# Mutating a minibinder against MraZ

The target is the transcriptional regulator MraZ from Marinilabiliaceae.

Target sequence: MVTFIGDFECKADAKGRIVLPAAFKKSVGQEEWRFVVRKDLFEKCLVLYPYAYWEEELVNLRQKLNPYKREHKQFLRDFFRASAEISLDGNGRFLIPRRLMDQVEANREVMLVGVDRYIELWSREVYLTMSDNPDVLAGQAEALLGNPKTD

Starting binder sequence: SESDEQFIKIVLQFLMQKISDYADKLAGDENYEELKRLMKKLLKLSGKELIEAAKKAMELIEKLLKDHGIDDKAIKDALRILREVLEEEDKKNN

Predicted structure:
Amino acid sequence: MVTFIGDFECKADAKGRIVLPAAFKKSVGQEEWRFVVRKDLFEKCLVLYPYAYWEEELVNLRQKLNPYKREHKQFLRDFFRASAEISLDGNGRFLIPRRLMDQVEANREVMLVGVDRYIELWSREVYLTMSDNPDVLAGQAEALLGNPKTD
Amino acid sequence: SESDEQFIKIVLQFLMQKISDYADKLAGDENYEELKRLMKKLLKLSGKELIEAAKKAMELIEKLLKDHGIDDKAIKDALRILREVLEEEDKKNN
């Protein structure tokens, strides 16, 4: 079980790669180098999950979806397109597809925020604006507590 | 069943993710605010309460699409899937 704590200012390099903060890298160790990223349900941020957490959703989807129904296949296509698999390179850097970064108005300057089981990625500018508003912070806490239990 | 309930939550989370792509357009809409509140509560529900909350969420989403002229294929596909599973759960509970 991996836990992410702390918030870190990060800057993307010329190719858009971001170094995972040492604290987060330490939490995942050498064996968890893959993440899935998707947009948050409520906030203008991305959520990075260790790949193992996402696999549980895949098992459920495969059990419930009928591959012979066109609309079920279309849903799977749409579900996967809303996400991206990313990996850390040898220097602990990752690259998020531009389409996802654009959805949250993120470019060079970002905040990586540990939220227990996953990492949030925010545009630094958006994050700092929200940090000045207590109601927004309360909304973030409620969203985190709503995650389903996993074993 | 627990597996069906997990699936309903997965589809609803995807729907909410896609709806949030239109957050600027939906800003200030009372149904959007209600949908956000309902989704936060729904993720912790089970049984009949989950089914009823999911039906309400689907109704709110459909109304938001109509009121704001949103024509999004991914949202419509997911709504169809959600409706199918909710109808199956109604048969089991009746």

All structures and binding outcomes described here were predicted computationally, and none was measured.

## Round 1: S20Q/L43N

The binder's Ser20, in helix 1, hydrogen-bonded to the target's Lys39, while Leu43 in helix 2 grazed the target's Leu41 and Gly146. The variant came out far behind in the prediction, so the starting sequence remained the working design. No reliable binding arrangement emerged. Glutamine may have been too long for serine's hydrogen bond, or polar asparagine may have unsettled helix 2.

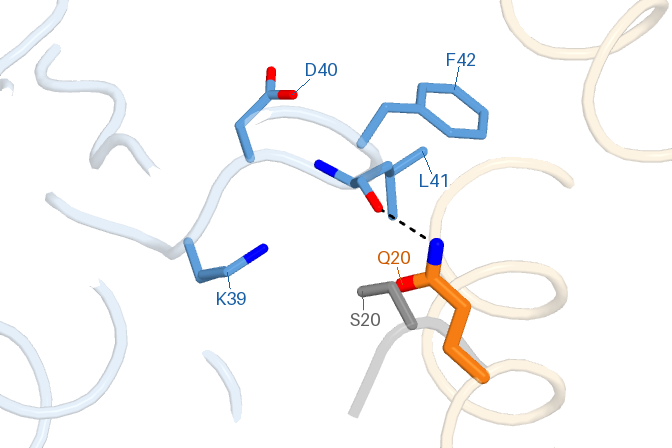
S20Q near the target's Lys39, Leu41 and Phe42, with the old side chain in gray, the new one in orange and target residues in blue. Here and below, any dashes link polar atoms that lie close in one sampled model; the discussion ignores those that don't recur across predictions.

## Round 2: S1Y

Ser1, at the binder's tip, only brushed the target's Lys64. With tyrosine there, the prediction put the design behind, and the mutation was dropped. Tyr1 found no lasting partner on the target, and the contacts offer little explanation for the setback.

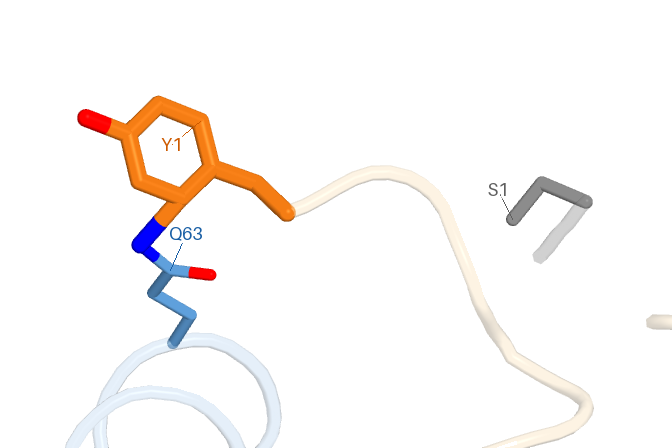
S1Y near the target's Gln63, with the old binder overlaid on the new pose.

## Round 3: F7K/I10L/F14I

These mutations lay along one face of helix 1. Phe7 rested against the target's Leu61, Lys64 and Leu65, Ile10 against its Glu57, Asn60 and Phe79, and Phe14 against its Phe75, Asp78 and Phe79. The variant fell far behind in the prediction and was discarded. Its placement on the target was uncertain. Putting a charge beside leucines while reshaping the neighboring side chains probably disrupted a hydrophobic patch.

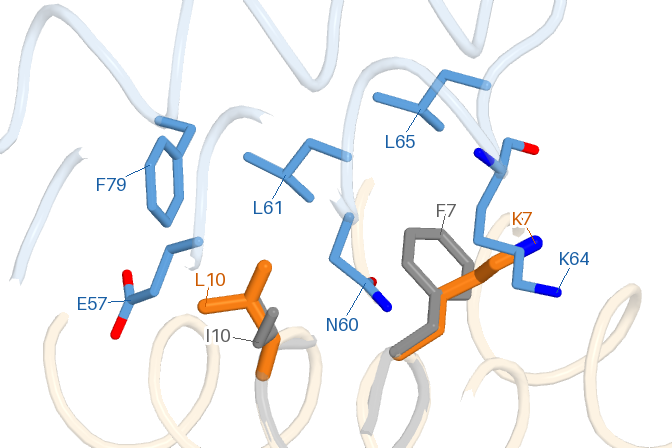
F7K and I10L near the target's Leu61, Leu65 and Phe79, with the variant overlaid on the earlier design's pose.

## Round 4: Q17M/R80I

Gln17 in helix 1 lay against the target's Lys39, and Arg80 in helix 4 against its Glu71. This pair came out far ahead in the prediction and became the working design. Met17 kept Lys39 and also reached the target's Arg38 and Ala82, while Ile80 still met Glu71. Nonpolar side chains may suit the carbon-rich stems of these charged residues, although neither mutation was tried alone.

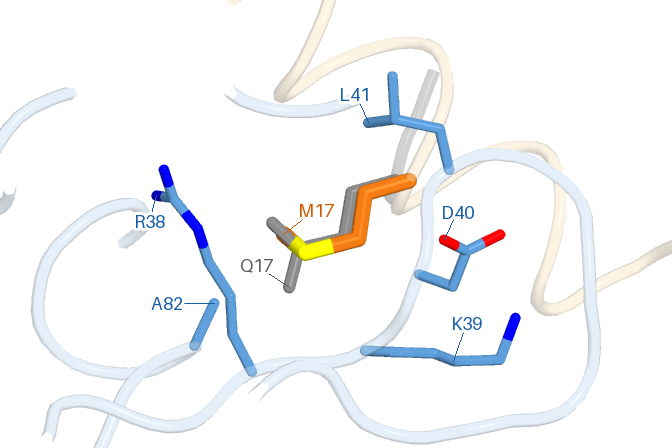
Q17M beside the target's Arg38, Lys39 and Ala82.

## Round 5: D24R/E84D

Asp24 in helix 1 skimmed the target's Lys44. Glu84 in helix 4 formed a salt bridge with the target's Lys69 and a hydrogen bond with its His72. The prediction placed the variant behind, and it was set aside. Neither new residue held a consistent contact. Aspartate was probably too short to reach glutamate's partners, and Arg24 may have been repelled by the target's Lys44.

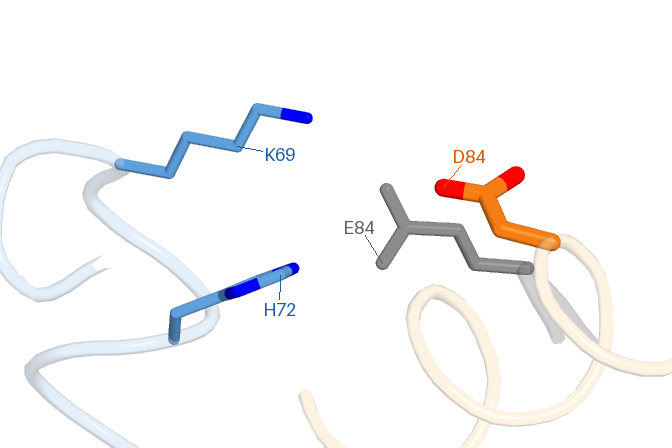
E84D near the target's Lys69 and His72.

## Round 6: E84Q

Here the binder's Glu84, partner of the target's Lys69 and His72, lost its charge but kept its length. The variant came out about level in the prediction, so glutamate stayed. Gln84 lacked the salt bridge and only grazed His72, suggesting that the charge pair contributed little.

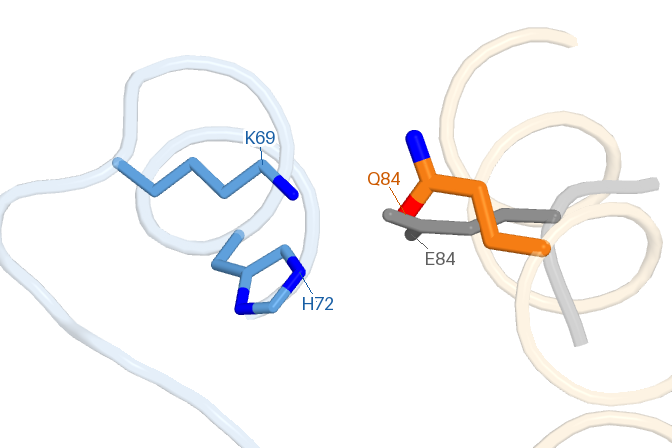
E84Q near the target's Lys69 and His72.

## Round 7: K40R/K44R/D77T

In helix 2, Lys40 leaned on the target's Phe42 and Glu142, while the binder's Lys44 had no regular partner. Asp77 in helix 4 sat close to the target's Asp78, another negative charge. The trio pulled ahead in the prediction and joined the working design.

Arg40 retained Phe42, Arg44 met the target's Pro148, and Thr77 settled against its Glu71, Gln74 and Phe75. Replacing charge repulsion with close packing is a plausible reason, but the arginines may share the credit.

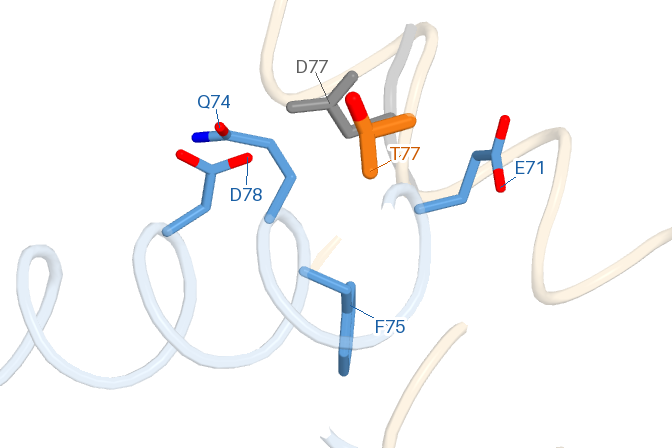
D77T among the target's Glu71, Gln74, Phe75 and Asp78.

## Round 8: F7A/I10M/E84Q

The binder's Phe7 covered the target's Leu61, Lys64 and Leu65, Ile10 met its Glu57, Asn60 and Phe79, and Glu84 hydrogen-bonded to its His72. The combination landed far behind in the prediction and was not kept.

Ala7 reached only Lys64, Met10 traded Asn60 for Leu61, and the binder's Ser3 lost its hydrogen bonds to Asn60. Gln84 still bonded to His72 and had been neutral alone, which points toward helix 1. Removing the ring probably left a hydrophobic gap.

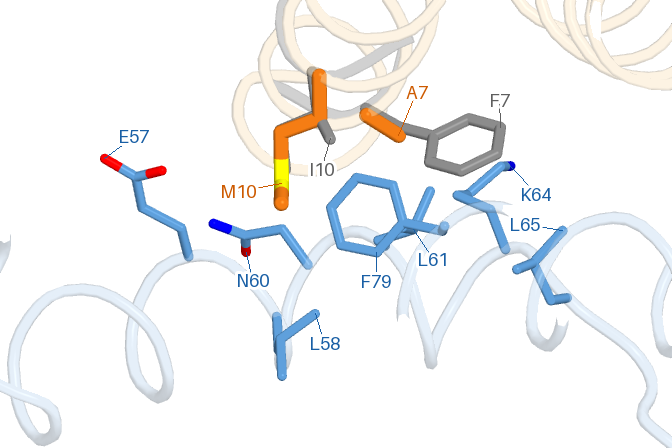
F7A and I10M facing the target's Leu61, Lys64, Leu65 and Phe79.

## Round 9: D72N

Asp72 occupied a binder loop with no persistent target contact. Asparagine left the prediction essentially unchanged and was not adopted. It also stayed clear of the target, so the charge here seemed to matter little.

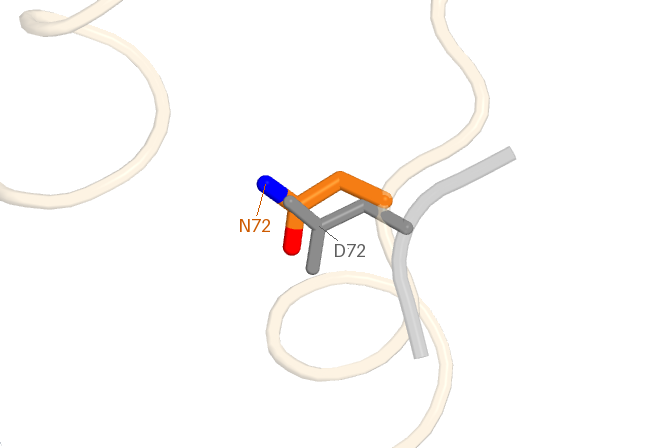
D72N, with no target residue close enough to be drawn.

## Round 10: D21L

Asp21 in helix 1 made only glancing contact with the target's Lys39 and Gln103. Leucine came out ahead in the prediction and was carried forward. Leu21 packed against both residues, although the binder's Met17 lost touch with the target's Arg38 and Ala82. This isolated change suggests that covering the hydrocarbon part of a lysine can be worth more than placing an opposite charge loosely nearby.

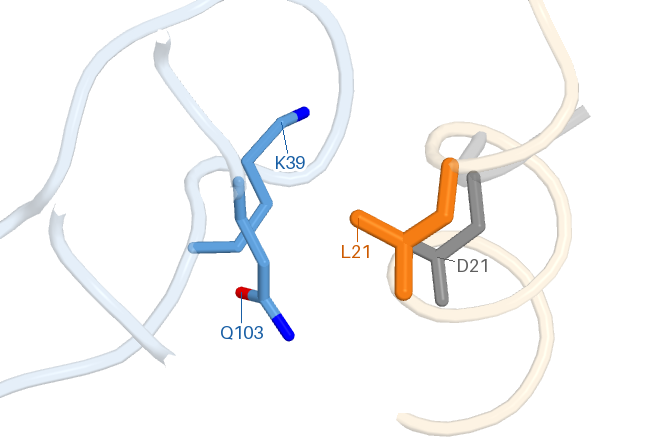
D21L beside the target's Lys39 and Gln103.

## Round 11: L21N/R44L/T77W

The binder's Leu21 sat against the target's Lys39 and Gln103, Arg44 by now had no stable contact, and Thr77 touched the target's Glu71, Gln74 and Phe75. In the prediction this variant trailed far behind, leaving the working design as it was.

Asn21 merely brushed leucine's partners, and Leu44 found none. Trp77 gained the target's Arg70 but lost Phe75. Poorer packing at position 21 would fit round 10, though tryptophan may also have been too bulky.

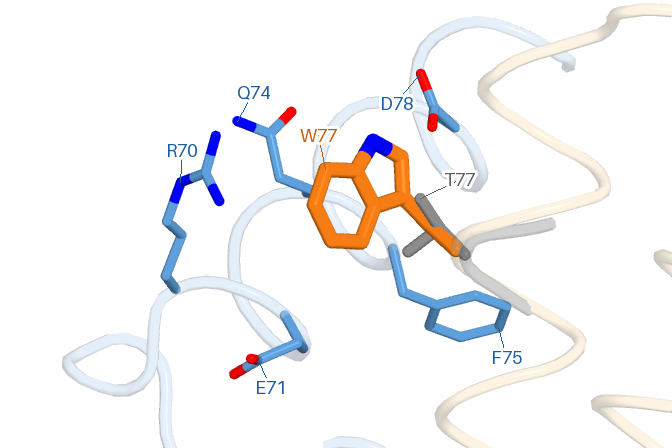
T77W near the target's Arg70, Glu71, Gln74 and Phe75.

## Round 12: F14V/A74F

The binder's Phe14 nestled against the target's Phe75, Asp78 and Phe79, and Ala74 in helix 4 also touched Asp78. Shrinking one and enlarging the other put the design far behind in the prediction, and both mutations were dropped.

Val14 lost Asp78, while Phe74 contacted Asp78 and Phe75. The binder's Ile10 also slipped off Phe79, and Ile81 off the target's Glu71. A ring supplied from helix 4 apparently could not replace the one on helix 1, and may have crowded the interface.

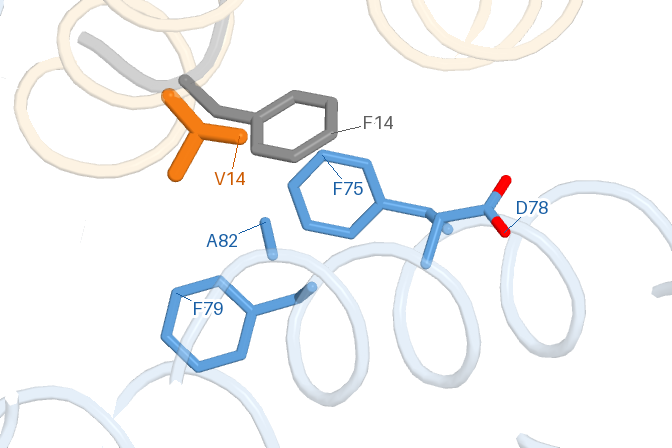
F14V facing the target's Phe75, Asp78 and Phe79.

## Round 13: L43T

Leu43 in helix 2 had no sustained target contact at this stage. The threonine variant finished roughly even in the prediction, and leucine was retained. Thr43 made no lasting contact either, suggesting that this position did not need to be strongly hydrophobic.

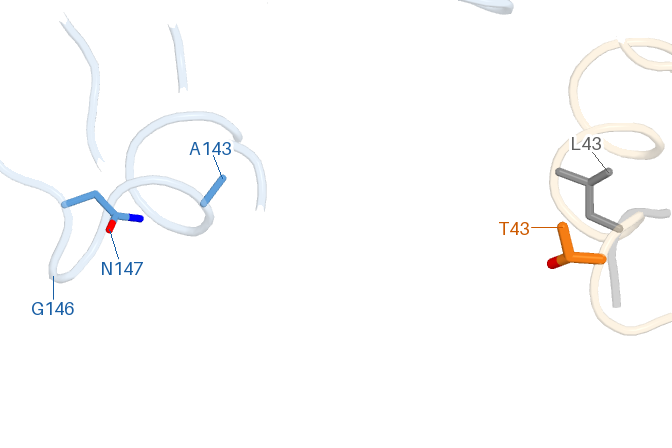
L43T near the target's Ala143, Gly146 and Asn147.

## Round 14: F14Y/S20G/E84Q

The binder's Phe14 contacted the target's Phe75, Asp78 and Phe79, while Ser20 hydrogen-bonded to its Lys39 and Glu84 to its His72. The result came out behind in the prediction and was not taken forward.

Tyr14 and Gln84 preserved their predecessors' contacts, but Gly20 lost the hydrogen bond. Glycine also tends to destabilize helices, making it a reasonable suspect, although tyrosine's hydroxyl may have been unwelcome among the target's rings.

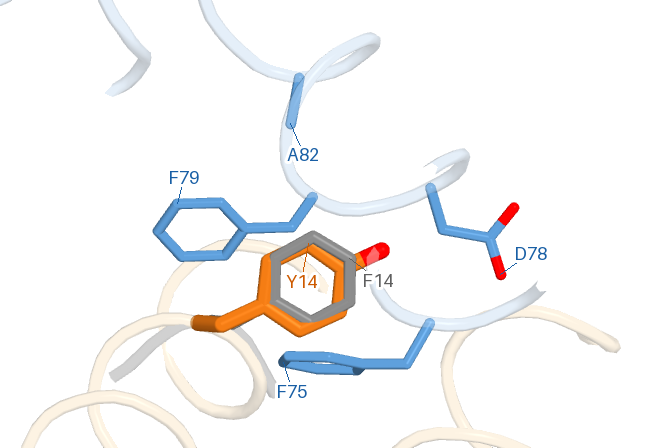
F14Y facing the target's Phe75, Asp78 and Phe79.

## Round 15: F7Y/F14L/I81G

The binder's Phe7 lay on the target's Leu61, Lys64 and Leu65, and Phe14 on its Phe75, Asp78 and Phe79. Ile81 in helix 4 met the target's Glu71, His72 and Phe75. The prediction left this variant far behind, and it was discarded. The model could not place it with any certainty. Trimming side chains on both helices around Phe75 was probably costly, but Tyr7's part is unknown.

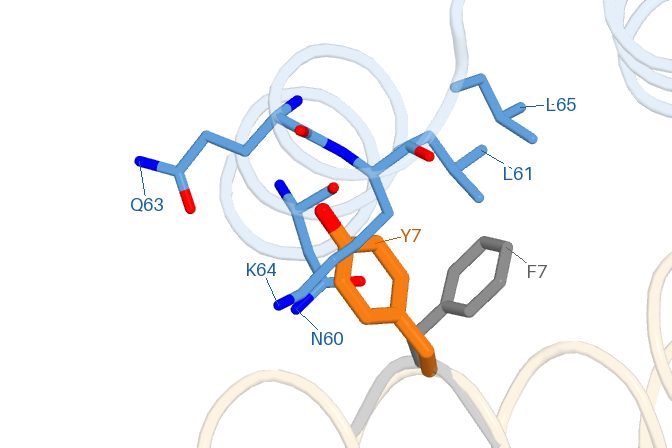
F7Y near the target's Leu61, Lys64 and Leu65, with the variant overlaid on the earlier design's pose.

## Round 16: I10M/Q13D/E84I

The binder's Ile10 fitted among the target's Glu57, Asn60, Leu61 and Phe79, Gln13 rested on its Leu41, and Glu84 bonded to its His72. Together the mutations came out far behind in the prediction, and none was kept.

Met10 lost Phe79, Asp13 stayed against Leu41, and Ile84 could not hydrogen-bond to His72. The binder's Gln6 also stopped packing against Asn60. Looser packing, a charge beside leucine and the missing bond may all have contributed.

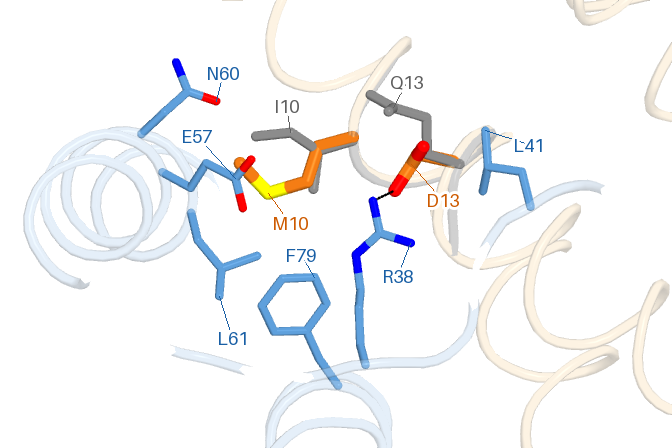
I10M and Q13D near the target's Leu41, Glu57, Leu61 and Phe79.

## Round 17: Q6Y/F14L

Gln6 in helix 1 lay against the target's Asn60 and hydrogen-bonded to it, while Phe14 spanned the target's Phe75, Asp78 and Phe79. This pair slipped behind in the prediction, so the working design stood.

Tyr6 touched Asn60 and the target's Glu57 but lacked the hydrogen bond. Leu14, like valine earlier, kept both phenylalanines and lost Asp78. A smaller aliphatic side chain may underfill this site, though the mutation at position 6 could equally be responsible.

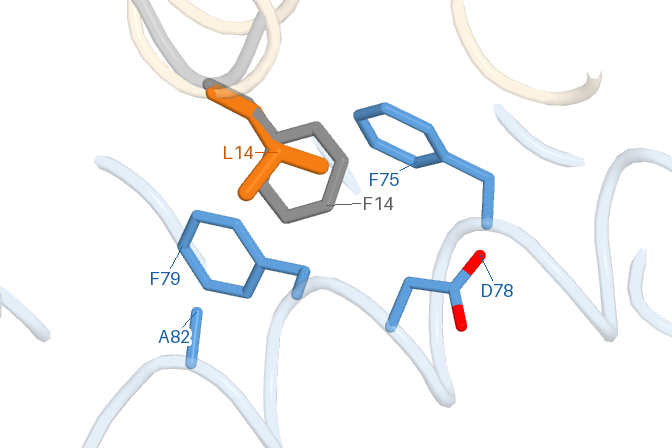
F14L facing the target's Phe75, Asp78 and Phe79.

## Round 18: D4N/M58F/I81V

Asp4 in helix 1 formed a salt bridge with the target's Lys64, Met58 in helix 3 had no regular target contact, and Ile81 touched the target's Glu71, His72 and Phe75. The variant came out neither ahead nor behind in the prediction and was not adopted.

Asn4 hydrogen-bonded to Lys64, Phe58 stayed off the target, and Val81 kept only Phe75. That remaining contact may be the main job of position 81, and the salt bridge appeared replaceable.

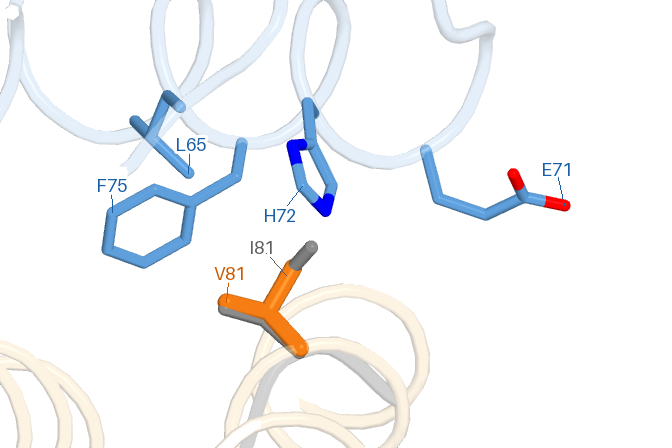
I81V near the target's Glu71, His72 and Phe75.

## What the predictions favor against MraZ

The best design was the one from round 10, carrying Q17M/D21L/K40R/K44R/D77T/R80I. It came out far ahead of the start in the prediction, with a confidently modelled interface.

Final binder sequence: SESDEQFIKIVLQFLMMKISLYADKLAGDENYEELKRLMRKLLRLSGKELIEAAKKAMELIEKLLKDHGIDDKAIKTALIILREVLEEEDKKNN

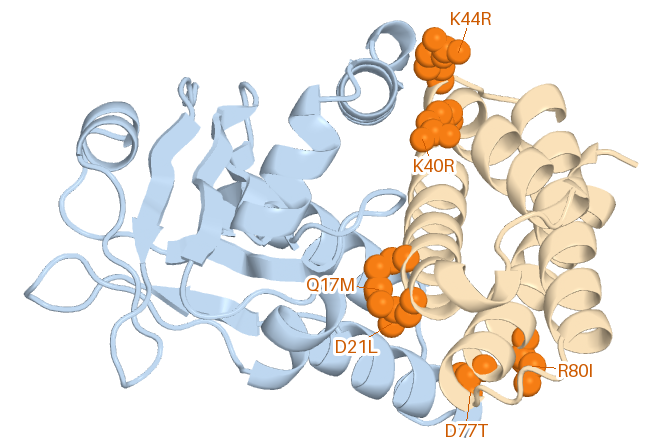
The final complex, with the target in pale blue, the binder in pale orange and side chains that differ from the start as orange spheres.

The predictions favor a hydrophobic face on helix 1, with Phe7, Ile10, Val11 and Phe14 covering the target's Leu61, Leu65, Phe75 and Phe79. Every variant altering position 7, 10 or 14 fell behind, though always with other mutations present. Further along, nonpolar Met17 and Leu21 suit the target's Lys39, with the clearest evidence for leucine. The binder's Met16, Lys36, Met39 and Arg40 surround the target's Phe42.

On helix 4, the favored arrangement has small residues at positions 74 and 78, uncharged Thr77, and branched hydrophobic side chains at 80 and 81, facing the target's surface from Glu71 to Asp78. Polar residues complete the interface: Ser3 and Gln6 bond to the target's Asn60, Ser20 to its Lys39, and Glu84 to its His72. The charges at binder positions 4 and 84 appeared dispensable.

The predictions argue against shrinking or charging the hydrophobic face, crowding positions 74 and 77 with large rings, giving up the hydrogen bonds at positions 6 and 20, or placing an acidic side chain beside the target's Asp78.